User: The target is an antibiotic biosynthesis monooxygenase family protein from Tetrahymena thermophila: MADQKLRIVATIKVKPESRDQNLVNAFKALVEETKKEEGNISYILHNDVKDPNTFVFVEEWRSPADIEKHMKSPHFTGFVGKLKAHLVAAPQIVTIRPLL

The starting binder is a nanobody: QVQLQESGGGLVQAGGSLRLSCAASGGNFEEYNMAWFRQAPGKAREFAAGIGPVGGYTDYEDSVKGRFTISRDNAKNTMYLQMNSLKPEDTAVYYCAAFRIYSDGGGIYIDLDDYWGKGTQVTVSS

Folding the sequences together gives this model.
């Protein structure tokens, strides 16, 4: 059971002109819906301390299957659609587990 | 890579209707999330409506909700935007876009093809 847990670090860079309260509200909505998912252990959005246009999700999930359910959810897929025009590049996403 | 072509734009009176089409080729259309964006004169390109694969989602920007309906026909590889009760502020170039999101053993892959269609002009006269 504990061996199925996975963590995700997702880095999202937005265009400077897109960095406003509407964008932050879209992130907030995604976080609120994601935390309702049974398989979500944690889901925390961070800002880079030196670059306000860089956002980092640090996430923990119960299993790979729960990540797959999240990826198909309306709140996630809708968020990606809304964000598409605001991105500098595709998000960098790594899925990880503790090494040590 | 998917290729996208919009059609159906034109000039219409306020209160009128238009139906936009986005034909897709060069990929598995049914796997894509699709979206319409619009760019009004002097403004940034903004999300208008989105639709997921079969059994997925529809989503609308607040200013078009209730007036616009997004749909898709996977047999024809085509997405549509039915625009009713059009207003002068709906005047814009409308672009279709596609993206895929998939997972593999907990890995996450987002394919944000840089393809936008060339756009189709919608002009709503007052």
């Amino acid at each position: 059971m504990a061996d199925q847990k996975l963590r995700i670090v997702a880095t999202i860079k937005v265009k400077p002109e897109s960095r406003d309260q509407n964008l932050v509200n879209a992130f907030k909505a995604l976080v609120e819906e994601t935390k309702k998912e049974e398989g979500n252990i944690s889901y925390i959005l961070h800002n880079d301390v030196k670059d306000p246009n860089t956002f980092v999700f640090v996430e923990e999930w119960r299993s790979p299957a729960d990540i797959e359910k999240h990826m198909k959810s309306p709140h996630f897929t809708g968020f990606v659609g809304k964000l598409k025009a605001h991105l500098v590049a595709a998000p960098q996403i790594v899925t990880i587990r503790p090494l040590l | 890579q998917v290729q996208l072509q919009e059609s159906g734009g034109g000039l219409v009176q306020a209160g009128g209707s238009l139906r936009l089409s986005c034909a897709a080729s060069g990929g598995n259309f049914e796997e894509y999330n699709m979206a319409w964006f619009r760019q009004a004169p002097g403004k940034a390109r903004e999300f208008a409506a989105g639709i997921g694969p079969v059994g997925g989602y529809t989503d609308y920007e607040d200013s078009v909700k209730g007036r616009f309906t997004i749909s898709r026909d996977n047999a024809k590889n085509t997405m549509y935007l039915q625009m009713n009760s059009l207003k002068p502020e709906d005047t814009a170039v409308y672009y279709c876009a596609a993206f895929r999101i998939y997972s593999d053993g907990g890995g996450i892959y987002i394919d944000l093809d840089d393809y936008w269609g060339k756009g189709t002009q919608v002009t709503v006269s007052s």

Where do they meet?

Reply: The binder's CDR3 loop covers a hydrophobic patch around target M71, F76, V80 and I93, while CDR2 and the framework meet the helix spanning P74 to A85. Numbering is sequential along each chain, not an antibody scheme; here, residues 64 to 95 are the target's and the rest are the binder's. Structures and outcomes alike are computed, so no assay settles these comparisons.

User: Binder G107 grazes T95, and D113 makes a backbone hydrogen bond to K84. True or false: G107N/D113G would cost predicted binding.

Reply: False; predicted binding improves, and this becomes the reference, the design that mutations build on. N107 hydrogen-bonds to the T95 backbone as G106 lets go, and A98 takes over the bond to K84. Asparagine may secure the target strand, though neither mutation is tested alone.

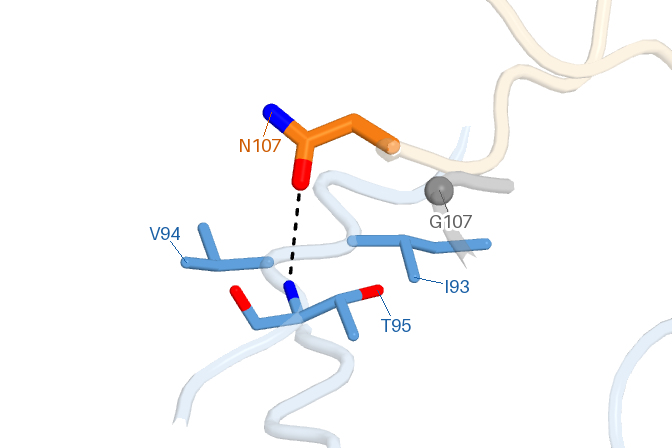
G107N beside target I93, V94 and T95, with old side chains gray, new ones orange and target residues blue. Dashes in these pictures mark polar contacts in a single prediction; the text counts only contacts that most of the models share.

User: A97 rests against K84, while L112 bonds to K84 and touches L87 and A90. What does A97L/L112I do to the complex?

Reply: It weakens the modelled complex, so the reference stays. Both new residues touch K84, but I112 loses leucine's hydrogen bond and loop contacts. Branching near the backbone may fit poorly there.

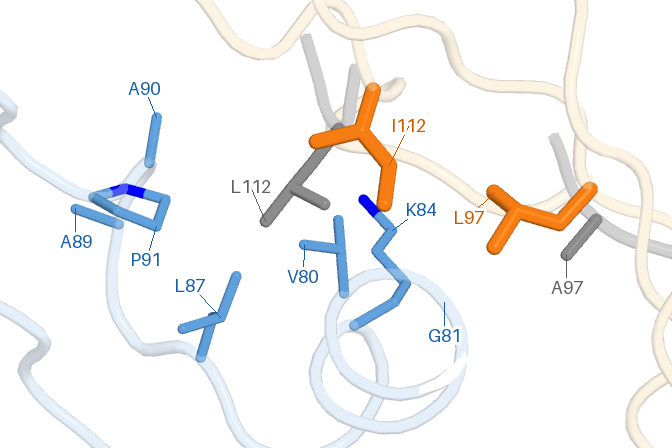
A97L/L112I near target K84, L87 and A90.

User: F99 lies against V80 and G81, S103 touches M71, and Y115 grazes K84. Would F99Y/S103L/Y115R help or hurt?

Reply: Help, by prediction, and all three join the reference. Y99 keeps its packing and hydrogen-bonds to the T77 and G81 backbones, L103 adds E68, and R115 has no lasting contact. G106 and N107 each gain a bond to T95, while A98 loses its bond. The added hydroxyl and larger nonpolar side chain plausibly both contribute.

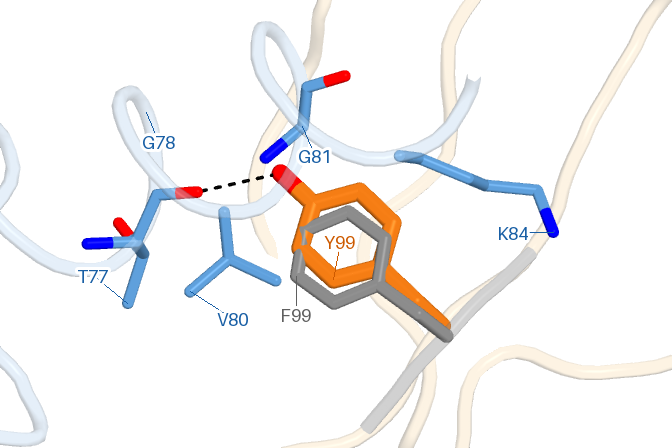
F99Y near target T77, V80 and G81.

User: L103 touches E68 and M71, G106 bonds to T95, and I110 covers V80, P91 and I93. True or false: L103R/G106A/I110T would cost binding.

Reply: True, predicted binding falls sharply. R103 touches P64 and M71 and A106 keeps its bond, but T110 only skims the target. Smaller, polar threonine probably covers this hydrophobic surface poorly.

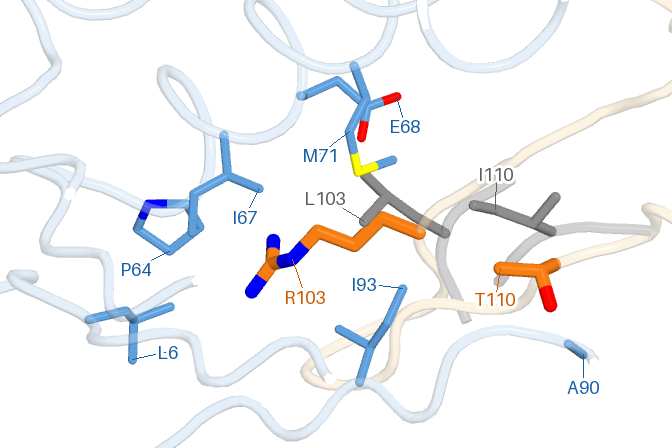
L103R/I110T near target P64, M71 and I93.

User: N33 grazes T77, and Y109 has no stable contact. What does N33H/Y109E do to the complex?

Reply: Nothing notable in the prediction, so neither is kept. H33 settles against T77, and E109 stays out of contact, which may be why its charge is tolerated.

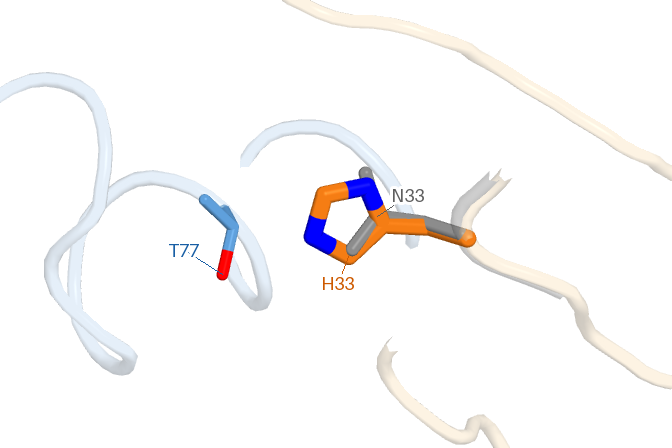
N33H beside target T77.

User: Y57 touches P74 and T77, I108 meets I67, M71 and I93, and I110 covers V80, P91 and I93. Would Y57A/I108P/I110T help or hurt?

Reply: Hurt predicted binding badly. A57 loses T77, P108 loses I67, and T110 makes only glancing contact. Shrinking three side chains probably removes too much packing.

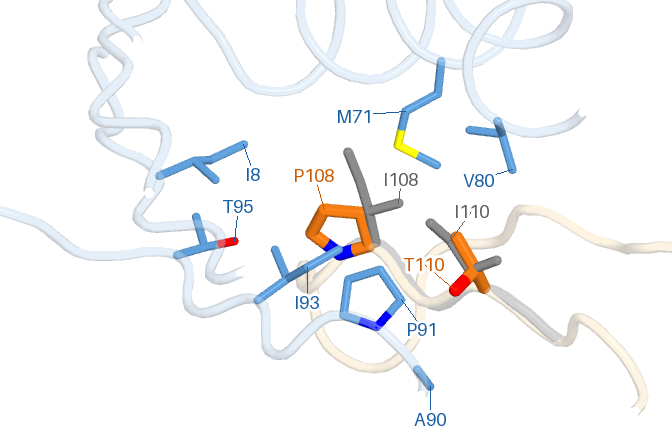
I108P/I110T near target M71, V80 and I93.

User: Y57 touches P74 and T77, D59 forms a salt bridge with K82, and I101 contacts M71, F76, T77 and V80. True or false: Y57P/D59T/I101G would cost binding.

Reply: True, predicted binding is reduced. P57 keeps only P74, neutral T59 gives up the salt bridge, and G101, lacking a side chain, hardly reaches M71. Any of these losses could matter.

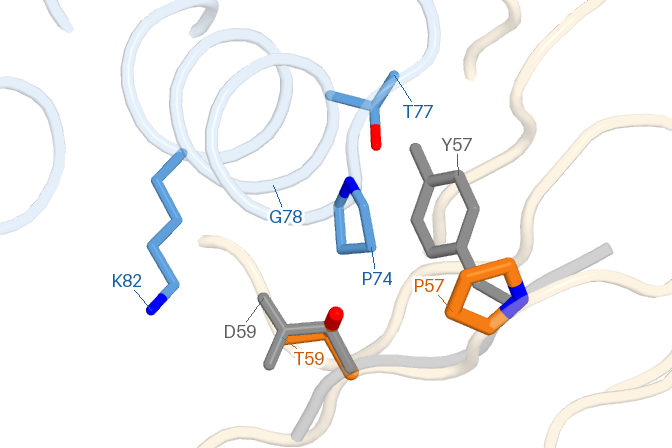
Y57P/D59T near target P74, T77 and K82.

User: Y57 rests on P74 and T77, N107 bonds to T95, and L112 meets K84, L87 and A90. What does Y57W/N107V/L112Y do to the complex?

Reply: Its predicted strength hardly changes, and the reference stays. V107 loses the T95 bonds, but W57 adds G78 and a hydrogen bond to T77, while Y112 packs against V80 and bonds to its backbone. Gains and losses may cancel.

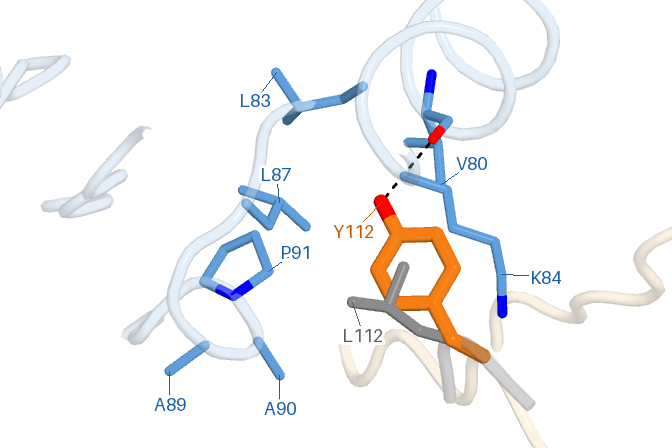
L112Y near target V80, K84 and L87.

User: I108 and I110 cover the patch around I93, and D114 grazes K84. Would I108V/I110L/D114W help or hurt?

Reply: Hurt severely, according to the prediction. The binder cannot be placed reliably, so contacts cannot show whether the reshaped aliphatic residues or the bulky tryptophan are responsible.

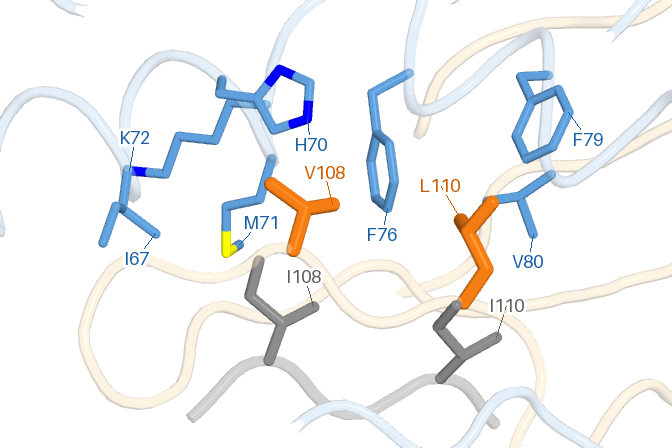
I108V/I110L laid onto the reference pose, near target I67, M71, F76 and V80.

User: Y99 bonds to T77 and G81 and touches V80; I108 meets I67, M71 and I93. True or false: Y99V/I108L would cost binding.

Reply: True, the predicted loss is large. V99 only brushes V80 and K84, and L108 loses I67. Valine lacks tyrosine's reach and hydroxyl, and leucine's different branching may add to the cost.

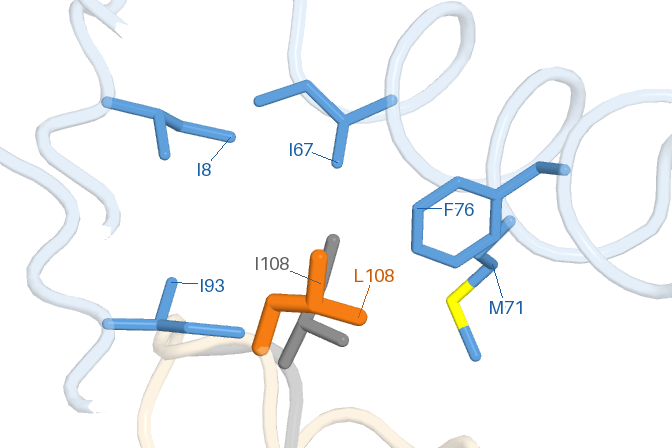
I108L near target I67, M71 and I93.

User: D59 pairs with K82, Y99 bonds to T77 and G81, and L103 touches E68 and M71. What does D59M/Y99R/L103P do to the complex?

Reply: It greatly weakens the modelled complex, leaving no trustworthy pose to explain why. A lost charge pair, arginine near target lysines and a proline-constrained loop are all possibilities.

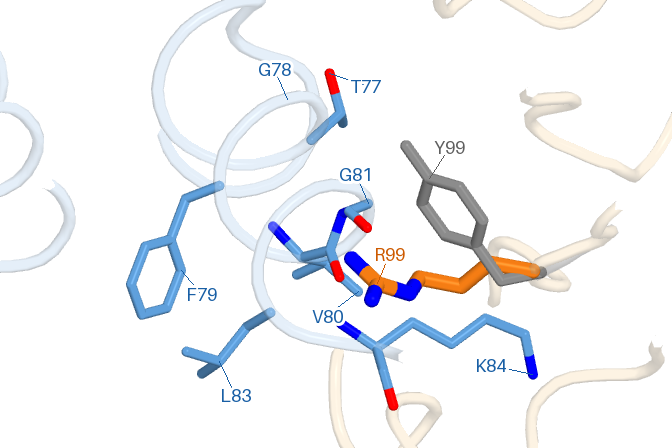
Y99R laid onto the reference pose, near target T77, G81 and K84.

User: N107 bonds to T95, I108 reaches I67 and M71, and I110 reaches V80 and P91, with both touching I93. Would N107V/I108Y/I110Y help or hurt?

Reply: Hurt, with a steep predicted drop. V107 disengages, Y108 loses I93, and Y110 trades V80 and P91 for M71. Since N107V appeared in a neutral round, crowding by the tyrosines seems the likelier cause.

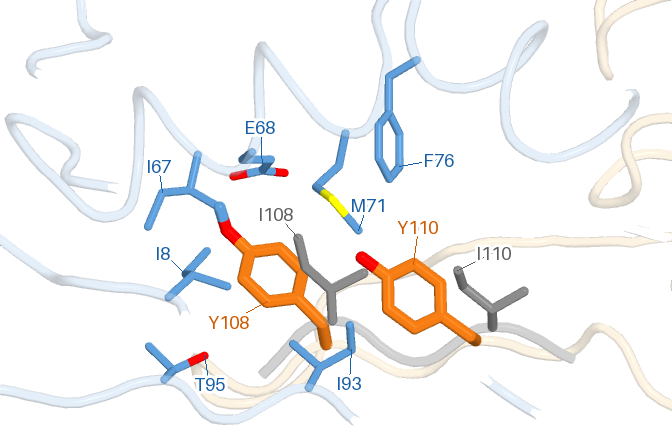
I108Y/I110Y near target I67, M71 and I93.

User: L103 touches E68 and M71, N107 bonds to T95, and D114 grazes K84. True or false: L103H/N107M/D114A would cost binding.

Reply: True, much predicted binding is lost. H103 and A114 keep the same partners, while M107 leaves T95. Lost hydrogen bonds and a more polar neighbor for M71 may contribute, but the contacts don't fully explain so large a drop.

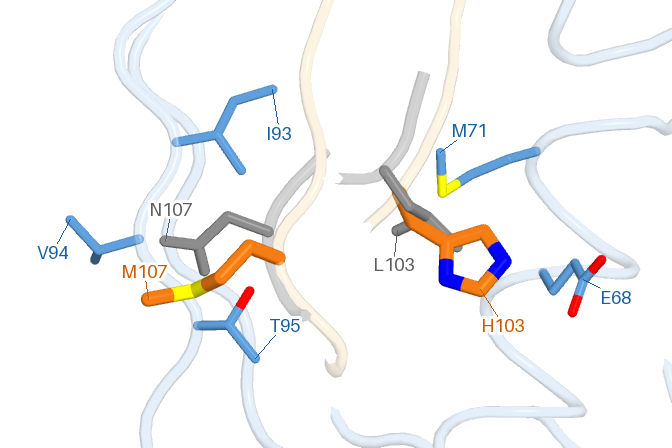
L103H/N107M near target E68, M71 and T95.

User: L103 and N107 start from those same contacts, and I108 meets I67, M71 and I93. What does L103Y/N107G/I108M do to the complex?

Reply: It lowers the predicted strength. Y103 loses E68, M108 swaps I67 for F76, and neither G106 nor G107 bonds to T95. The loop probably sits less securely against the strand.

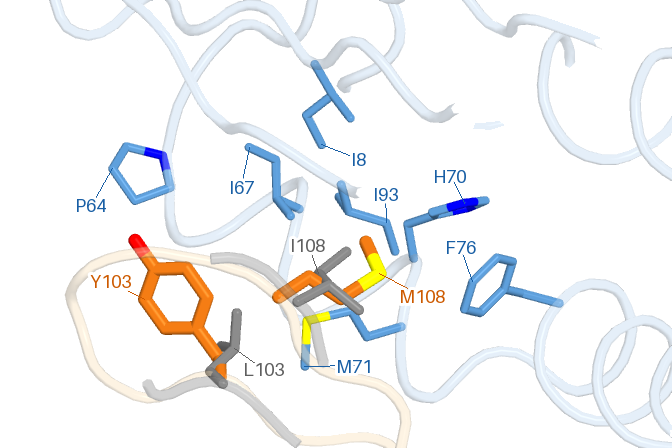
L103Y/I108M near target I67, M71 and F76.

User: N33 grazes T77, and L112 meets K84, L87 and A90. Would N33F/L112V help or hurt?

Reply: Hurt, in the prediction. F33 packs against T77, V112 keeps leucine's partners, and F37 loses K84. These contacts explain little, though valine shares the branching of isoleucine, which also appeared at 112 in a losing round.

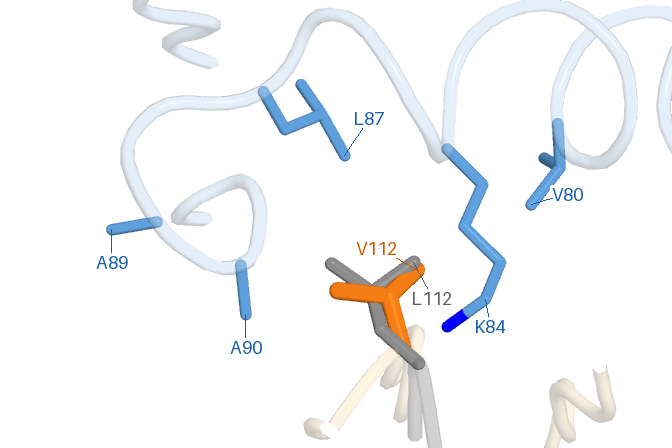
L112V near target K84, L87 and A90.

User: I101 and I108 pack around M71, and L112 meets K84, L87 and A90. True or false: I101L/I108R/L112E would cost binding.

Reply: True, predicted binding drops heavily. The pose shifts, L101 keeps only F76 and V80, R108 merely brushes T95, and E112 disengages. Charged side chains probably suit these nonpolar surfaces poorly.

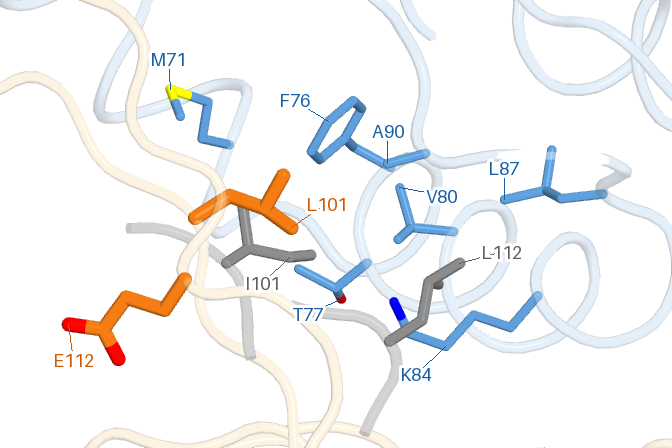
I101L/L112E near target F76, V80 and L87.

User: N33 grazes T77, and Y57 touches P74 and T77. What does N33H/Y57H do to the complex?

Reply: Little, by prediction, so the reference stays. H57 keeps P74 and loses T77, which H33 picks up. This part of the interface seems tolerant.

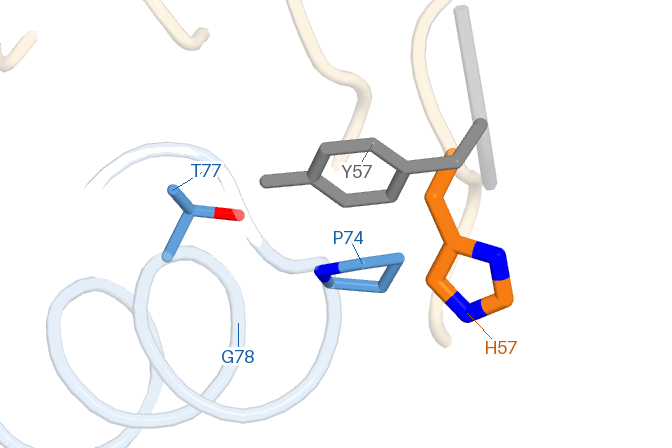
Y57H near target P74, T77 and G78.

User: Y99 bonds to T77 and G81, and I101 contacts M71, F76, T77 and V80. Would Y99V/I101F help or hurt?

Reply: Hurt predicted binding greatly. V99 touches V80 without hydrogen bonds, and F101 trades T77 for I93. Both rounds containing Y99V fare badly, suggesting that tyrosine matters, though neither isolates it.

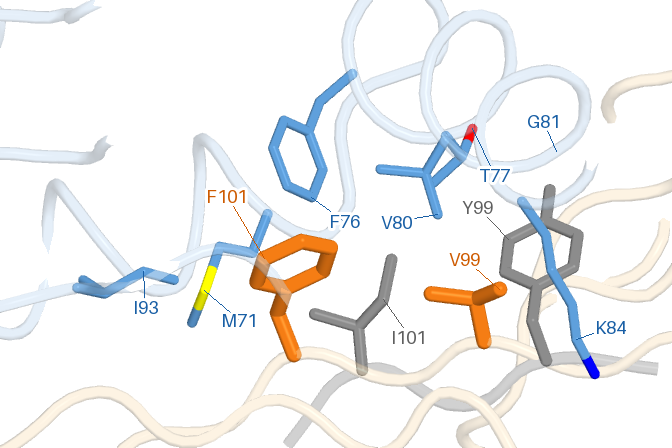
Y99V/I101F near target M71, F76, V80 and G81.

User: Which design is best overall?

Reply: The one carrying F99Y/S103L/G107N/D113G/Y115R has a confidently modelled interface and is predicted to bind far better than the start: QVQLQESGGGLVQAGGSLRLSCAASGGNFEEYNMAWFRQAPGKAREFAAGIGPVGGYTDYEDSVKGRFTISRDNAKNTMYLQMNSLKPEDTAVYYCAAYRIYLDGGNIYIDLGDRWGKGTQVTVSS

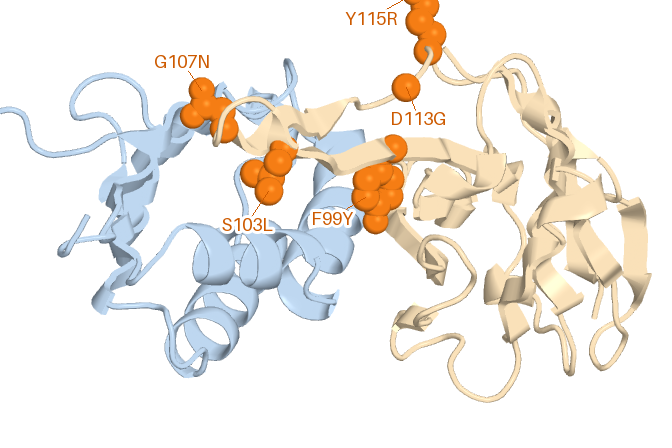
The final complex, with the target pale blue, the binder pale orange and side chains that differ from the start as orange spheres.

User: What does this target want from a binder?

Reply: The predictions favor isoleucines at binder 101, 108 and 110 over target M71, F76, V80 and I93, flanked by leucines at 103 and 112. Around that core, they favor tyrosine at 99 bonding to the helix backbone, asparagine at 107 bonding to T95, and aspartate at 59 facing K82. Framework F37, F47 and W116 add aromatic packing, while 33, 57 and 109 appear more forgiving.

Because mutations come in groups, individual effects remain inferences. Still, the predictions argue against shrinking 99, putting isoleucine or valine at 112, dropping the T95 bonds without compensation, and placing polar, charged or bulky aromatic side chains at 108 and 110.